The binder covered a patch of a DUF4142 domain-containing protein from Capnocytophaga where a helix lies beside a loop. Both carry positively charged side chains interspersed with hydrophobic ones. No binder described here was made or assayed, and all structures and binding effects are computed predictions.

Target sequence: MKHIYFIILFLSFGALQAQSLEKLRTAYTTASDSKENAVAFVELMANAPTTDVVLSAYKGASKMILAKFGGNRIALLKEGKPLLENALKQQPQNAELHLIRLSVQEHLPKVVPYRNDITDDKDFILAHYAQQTRELQKYIAGFVKKSKVFNDGEKKKMGL

Starting binder, a helical miniprotein of 64 residues: MSEELRKALVEALAIFIRFLRGDDGSVDEEVLEEIFERAEEIVSELDDEEIAEVKDKAEELANQ

Folding the sequences together gives this model.
Amino acid sequence: MKHIYFIILFLSFGALQAQSLEKLRTAYTTASDSKENAVAFVELMANAPTTDVVLSAYKGASKMILAKFGGNRIALLKEGKPLLENALKQQPQNAELHLIRLSVQEHLPKVVPYRNDITDDKDFILAHYAQQTRELQKYIAGFVKKSKVFNDGEKKKMGL
Amino acid sequence: MSEELRKALVEALAIFIRFLRGDDGSVDEEVLEEIFERAEEIVSELDDEEIAEVKDKAEELANQ
């Protein structure tokens, strides 16, 4: 009988995690489109646990995207960059993390010297896209379609 | 852009590179914010090739 309660707790926790990630990905899709969206995404990520590698990366990205729109830009970059880079160190084969870094670096002001990984992250995404789940492929495709870093031939190779 | 302004921009970006690497632990953030804003105004007038050249020089300087 106690085994059934632990199974239910595991299933409930897993379902809650999946819903949270879907909501987060939806919000991130438009986070860089305006200051209002960037602020909303920072607020969404404010209480995200840093013990989850992917959530920690989104938290770092939220700070760096907001820096695009002014304010305390230096502080935001200083806080955000280590979160994203540490996530990639922990999971260097995670395509979602490469996508996050690509999207951050693509949208940072050109004056910010954090744009050197765009080619590597693009090459990783191109090489590993076909191996991702359908849901992650759809998410990645949404960014690639709007990206100025992927050329038409690269988008075509991905079926876009 | 004048040679003096180009040199100043290279120096400013080298400071940013060191800061973002974590090589500089005592840089005044208010000074960095002012440098960042002035550098952004200059960079906004440059094409991508000019920006790449300045960033290459700044990386070289940051490694000294």

The target's helix presented Arg73, Ile74, Leu77, Lys78 and Lys81, and its loop ran from Pro109 to Asn116. In what follows, residues numbered above 70 belong to the target and the others to the binder.

The first round changed Lys55, in the binder's third helix, to His. The lysine hydrogen-bonded to the backbone of the target's Lys110 but sat near the like charge of Arg115. The modelled interaction got much stronger, and His55 was carried forward. Histidine kept the hydrogen bond and packed against Pro113 and Arg115. Being mostly uncharged, it probably relieved the repulsion while fitting the loop more closely.

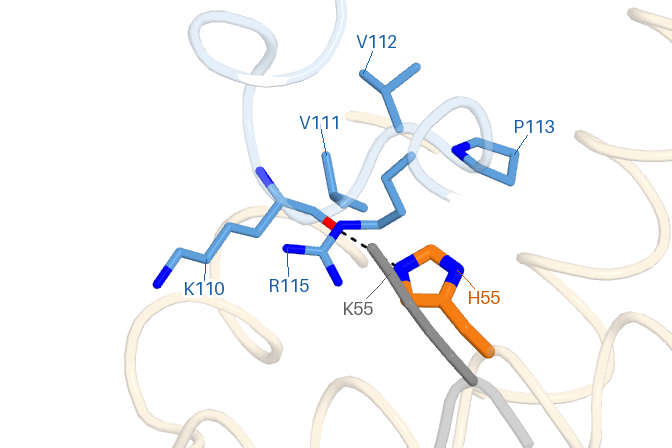
Lys55 to His near Lys110, Pro113 and Arg115, with the old side chain gray, the new one orange and the target's residues blue. Throughout, dashed lines are the polar contacts of just the one model drawn; the text goes by what most predictions agree on, which may be fewer bonds.

Next came Glu33 to Tyr and Glu40 to Lys, both in the second helix. Each glutamate formed a salt bridge with Arg73. Glu33 also touched Ile74 and hydrogen-bonded to its backbone, while Glu40 lay against Val111. The pair was predicted to bind far worse and was dropped. The variant could not be placed reliably on the target, though removing acids and adding a positive charge beside an arginine is a plausible cause.

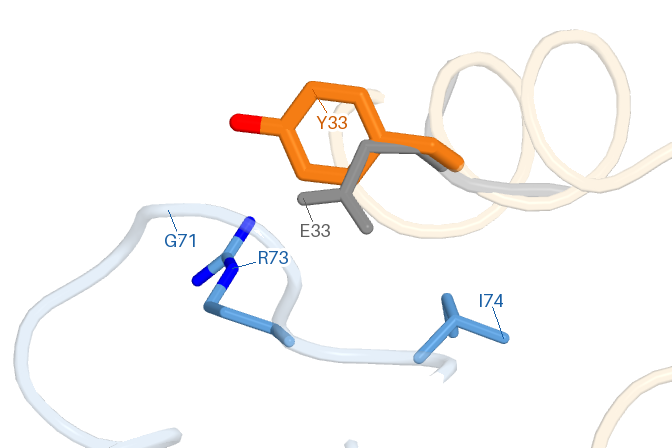
Glu33 to Tyr near Arg73 and Ile74, with the variant laid onto the earlier design's pose.

Round three changed Ile17 to Thr in the first helix, where the isoleucine rested on the target's Pro113. Predicted binding improved, so Thr17 stayed. The smaller, more polar threonine touched the same proline, and the contacts do not explain the gain.

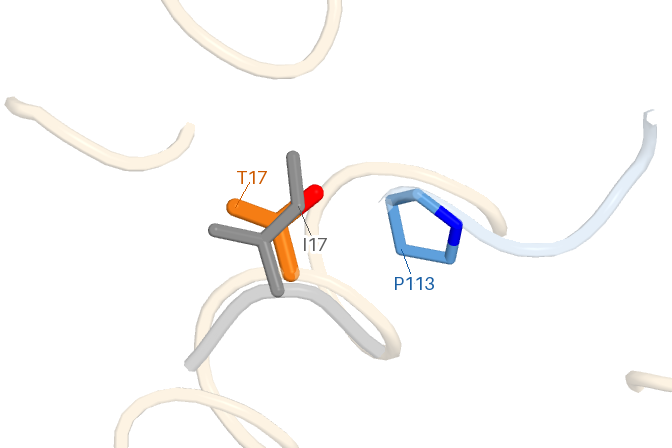
Ile17 to Thr beside Pro113.

Ala39 to Ile and His55 to Trp were then tried together. The alanine only grazed Val111, while the histidine held the loop at Lys110, Pro113 and Arg115. The modelled interaction became far weaker, and neither change was kept. No dependable binding geometry emerged. Both replacements added bulk near the loop, so crowding is possible.

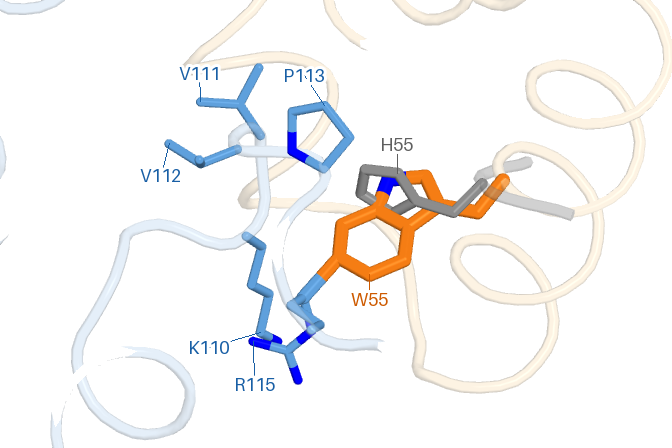
His55 to Trp near Lys110, Pro113 and Arg115.

Round five combined Leu20 to Phe with Glu40 to Ala. The leucine lay across Leu77 and Pro113, and the glutamate paired with Arg73 and touched Val111. This variant was predicted to bind worse and was set aside. Phe20 added a contact with Val112 and a backbone hydrogen bond to Lys81, but Thr17 lost Pro113, and Ala40 could not form the salt bridge. Either the larger ring or the missing charge may have been responsible.

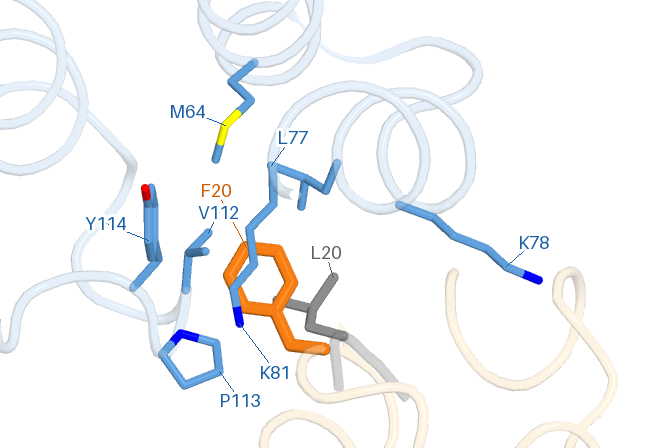
Leu20 to Phe among Leu77, Lys81, Val112 and Pro113.

The sixth round changed Phe36 to Tyr. This ring in the second helix spanned both halves of the site, touching Arg73, Ile74, Val111 and Val112. Predicted binding was essentially unchanged, and Phe36 remained. Tyrosine gave up Ile74, while Glu29 gained it and Phe16 reached Leu77. Arg73 paired with Glu33 in place of Glu40. These exchanges may have roughly cancelled.

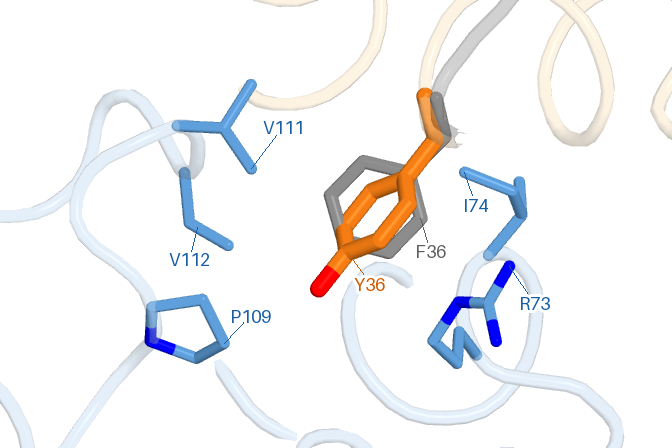
Phe36 to Tyr near Arg73, Ile74, Val111 and Val112.

His55 to Trp was then tried alone, replacing the ring that hydrogen-bonded to the Lys110 backbone and packed against Pro113 and Arg115. The modelled interaction weakened sharply, so histidine stayed. Tryptophan kept the hydrogen bond and Pro113, but touched Val111 and Val112 instead of Arg115. Its larger ring probably fitted the loop less well, and this change could by itself account for the loss in round four.

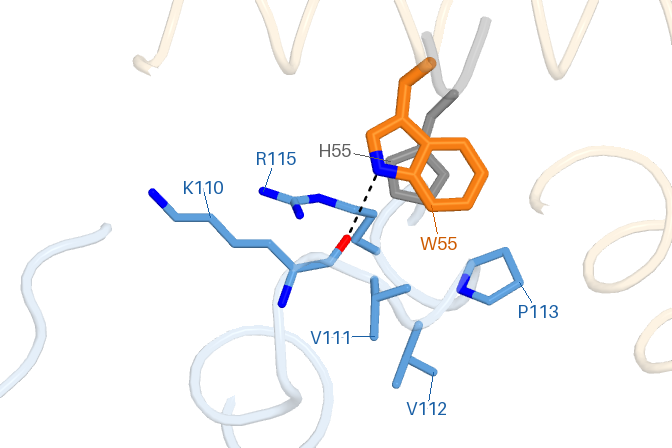
His55 to Trp beside the loop residues Lys110 to Pro113 and Arg115.

Round eight changed Phe19 to Val in the first helix, where the ring lay against Ile74 and Lys78. The result was predicted to bind better and became the best design so far. Valine touched only Lys78, which its neighbour Leu20 now reached too. Trimming the ring may have let the binder settle more comfortably against the target's helix.

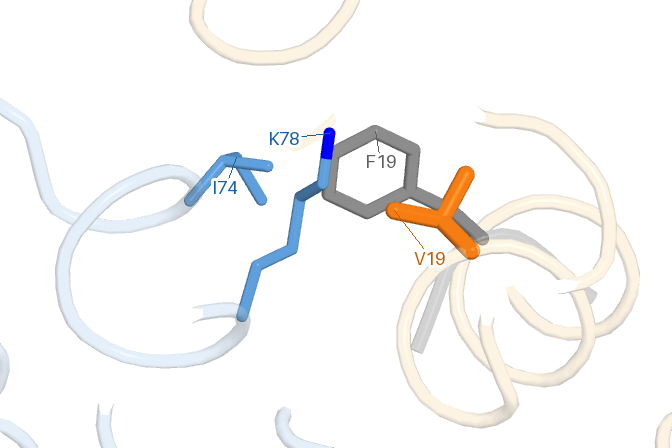
Phe19 to Val near Ile74 and Lys78.

Glu4 to Ala altered a residue near the start of the first helix that had no lasting contact with the target. The modelled interaction stayed about the same, and the change was not adopted. Alanine made no steady contact either, as expected for a position away from the interface.

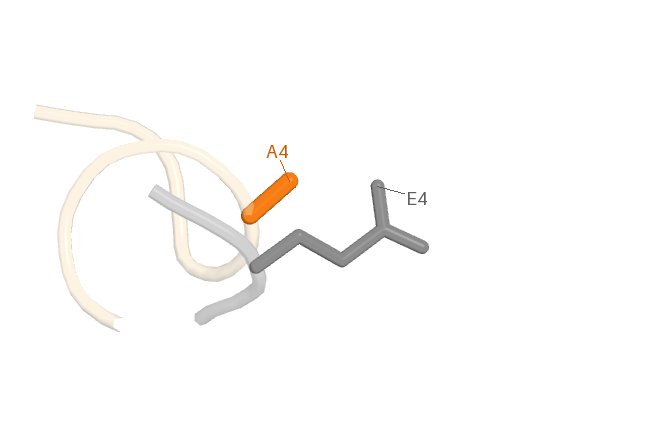
Glu4 to Ala, with no target residue close enough to be drawn.

Round ten paired Glu29 to Asp with Phe36 to Tyr. By now Glu29 only brushed Ala75 and Lys78, while Phe36 still touched Arg73, Ile74, Val111 and Val112. The modelled interaction got stronger, and both changes were carried forward. Asp29 packed against Ile74 and formed a salt bridge with Lys78. Tyr36 again let go of Ile74, and Arg73 paired with Glu33 and Glu37 instead of Glu40. Because tyrosine alone had made little difference earlier, the shorter acid is the likelier contributor, though it was never tried alone.

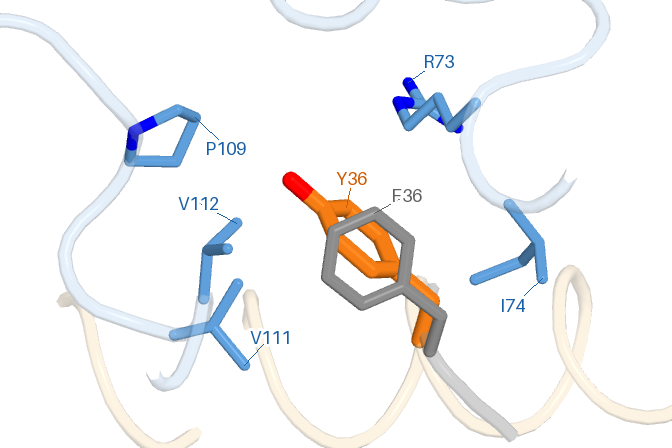
Phe36 to Tyr among Arg73, Ile74, Val111 and Val112.

Thr17 to Ile and Asp29 to Gln followed. The threonine touched Pro113, and the aspartate contacted Ile74 and paired with Lys78. Predicted binding fell, and both were discarded. Ile17 still touched Pro113, but neutral Gln29 lost the salt bridge and only skimmed Ile74 and Ala75, while Glu33 stopped packing against Ile74. Both changes may have cost something, since isoleucine had already been the poorer choice in round three.

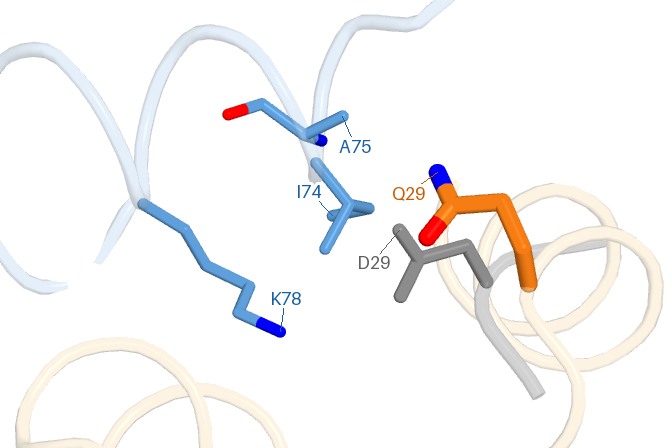
Asp29 to Gln near Ile74, Ala75 and Lys78.

Round twelve brought Leu20 to Met and Ile51 to Pro. Leu20 touched Leu77, Lys78 and Pro113, and Ile51, in the third helix, lay along Lys110. The variant was predicted to bind much worse and was not kept. Met20 traded Lys78 for Lys81, and Pro51 hardly reached Lys110. The salt bridge from Asp48 to Lys110 and the contact of His55 with Arg115 also disappeared. Proline lacks the backbone NH that a helix needs, so it may have distorted this one, although methionine could share the blame.

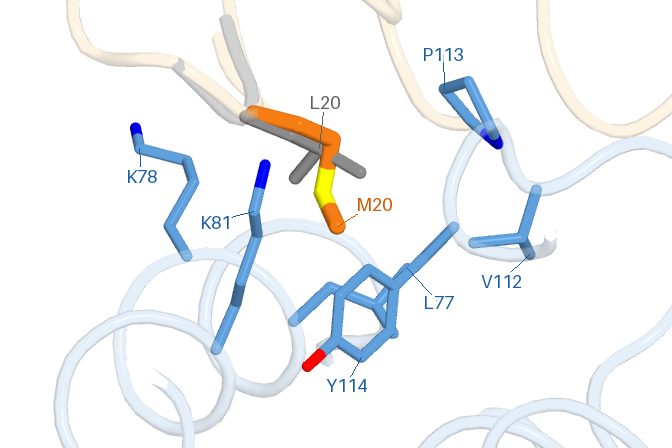
Leu20 to Met near Leu77, Lys78, Lys81 and Pro113.

The next round changed Phe16 to Val, in the first helix, where the ring bridged Ile74 and Pro113. The modelled interaction got weaker, and Phe16 remained. Valine reached only Pro113, and the binder's Leu13 and Asp29 lost their packing against Val111 and Ile74, respectively. Tyr36 gained Ile74 and Glu40 regained Arg73, apparently without making up the difference. Valine may be too short to fill this space.

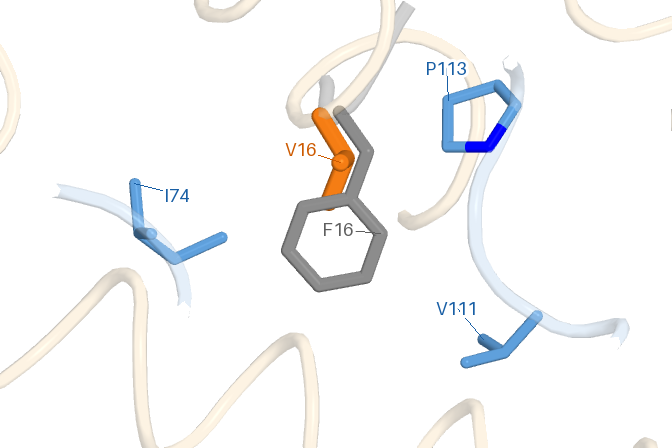
Phe16 to Val near Ile74, Val111 and Pro113.

Round fourteen combined Phe16 to Val with Leu32 to Ile. Both original residues touched Ile74, and Phe16 also touched Pro113. Predicted binding dropped steeply, and the pair was rejected. The contacts shifted as they had with Val16 alone, and Ile32 still touched Ile74. The larger loss suggests an added cost from isoleucine, which the contacts do not explain. Its branch next to the backbone may suit the helix less well.

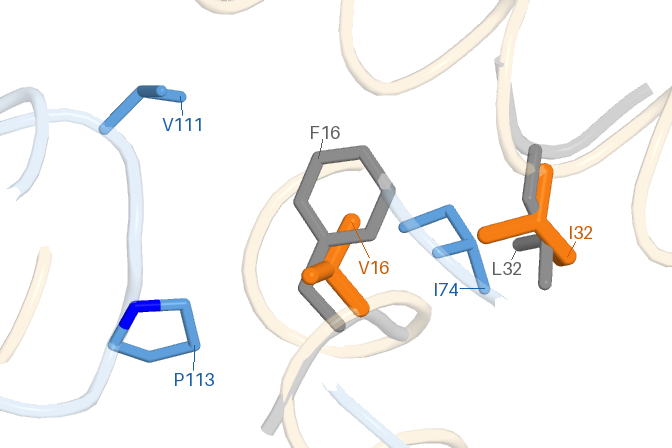
Phe16 to Val and Leu32 to Ile, with Ile74, Val111 and Pro113.

Leu32 to Phe was then tried with Glu37 to Tyr. The leucine rested on Ile74, and the glutamate formed a salt bridge with Arg73. This design was predicted to bind worse, leaving the best design so far in place. Phe32 kept Ile74, but Tyr37 scarcely met Arg73. Asp29 lost Ile74 and Lys78, and Leu20 lost Lys78, while Phe16 and His55 gained Val111. The added bulk may have nudged the binder away from the target's helix.

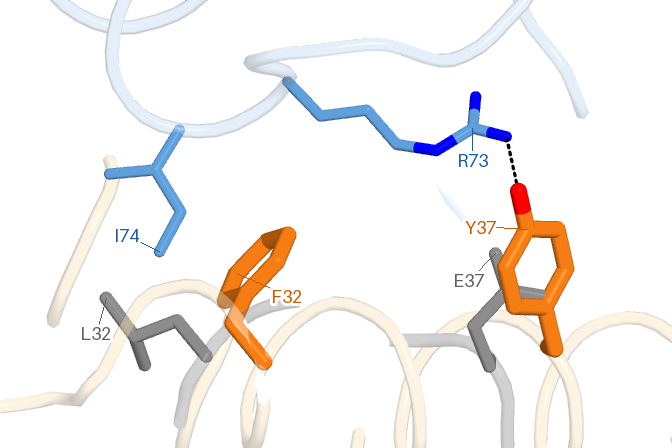
Leu32 to Phe and Glu37 to Tyr beside Arg73 and Ile74.

Round sixteen changed Ile51, which packed against Lys110, to Glu. The modelled interaction became much weaker, so isoleucine stayed. Glutamate still touched Lys110 and formed salt bridges with it and Arg115, while His55 lost its contact with Arg115. Exposed salt bridges often yield little because the charges must shed water, and these probably could not replace the hydrophobic side chain and the histidine's packing.

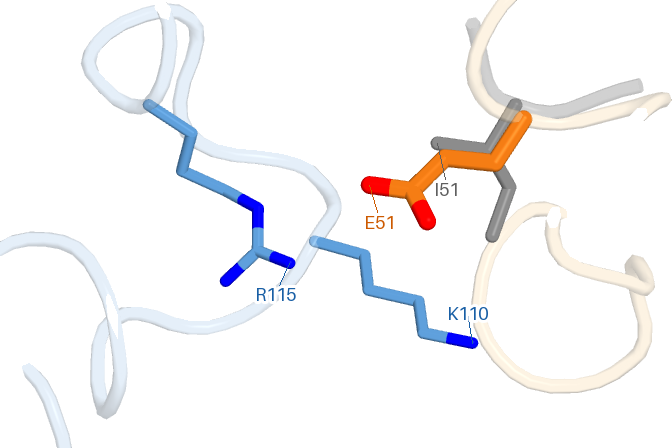
Ile51 to Glu near Lys110 and Arg115.

Phe16 to Leu was next combined with Tyr36 to Met. Phe16 touched Ile74 and Pro113, and Tyr36 touched Arg73, Val111 and Val112. The pair was predicted to bind better and was kept. Leu16 touched only Pro113, while Met36 retained Arg73 and Val112, released Val111, and reached Ile74 and Leu77. Glu40 replaced Glu37 as a partner for Arg73. Flexible methionine may have filled space opened by the smaller leucine, but neither change was tried separately.

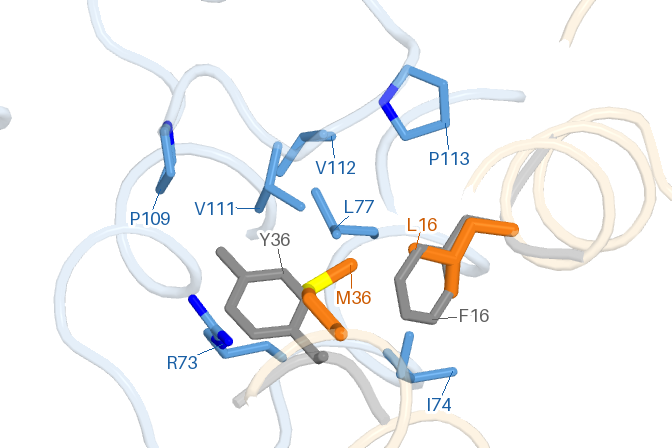
Tyr36 to Met and Phe16 to Leu among Arg73, Ile74, Leu77, Val112 and Pro113.

This was the best design overall, carrying Leu16, Thr17, Val19, Asp29, Met36 and His55. Its interface was modelled with confidence, and it was predicted to bind far better than the starting binder.

Final sequence: MSEELRKALVEALAILTRVLRGDDGSVDDEVLEEIMERAEEIVSELDDEEIAEVHDKAEELANQ

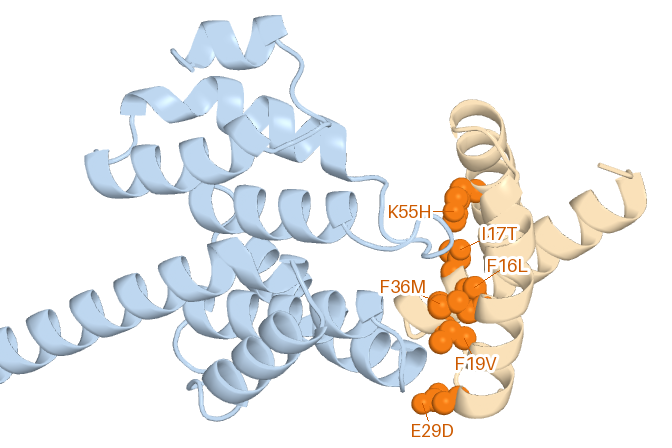
The whole final complex, with the target pale blue, the binder pale orange and the side chains that differ from the start as orange spheres.

For this target, the predictions favor a hydrophobic centre of moderately sized side chains. Leu16, Leu20, Leu32 and Met36 together covered the target's Ile74, Leu77, Val112 and Pro113, with Leu16 and Met36 supported only as a pair. Smaller residues suited position 17, beside Pro113, and position 19, beside Lys78.

Around that centre, the predictions favor acids facing the target's positive charges: Asp29 for Lys78, Glu33 and Glu40 near Arg73, and Asp48 for Lys110, although the partners of Arg73 shifted between designs. Along the loop they favor hydrophobic Ile51 against Lys110 and a compact, mostly neutral histidine at 55, which gave the largest predicted gain.

The predictions argue against lysine or tryptophan at 55, glutamate at 51, valine at 16 and probably isoleucine at 32. Proline in the third helix and replacement of the acids around Arg73 are also suspect, though seen only in combined changes. A new salt bridge or an extra contact was not enough to improve predicted binding when neighbouring residues lost their fit.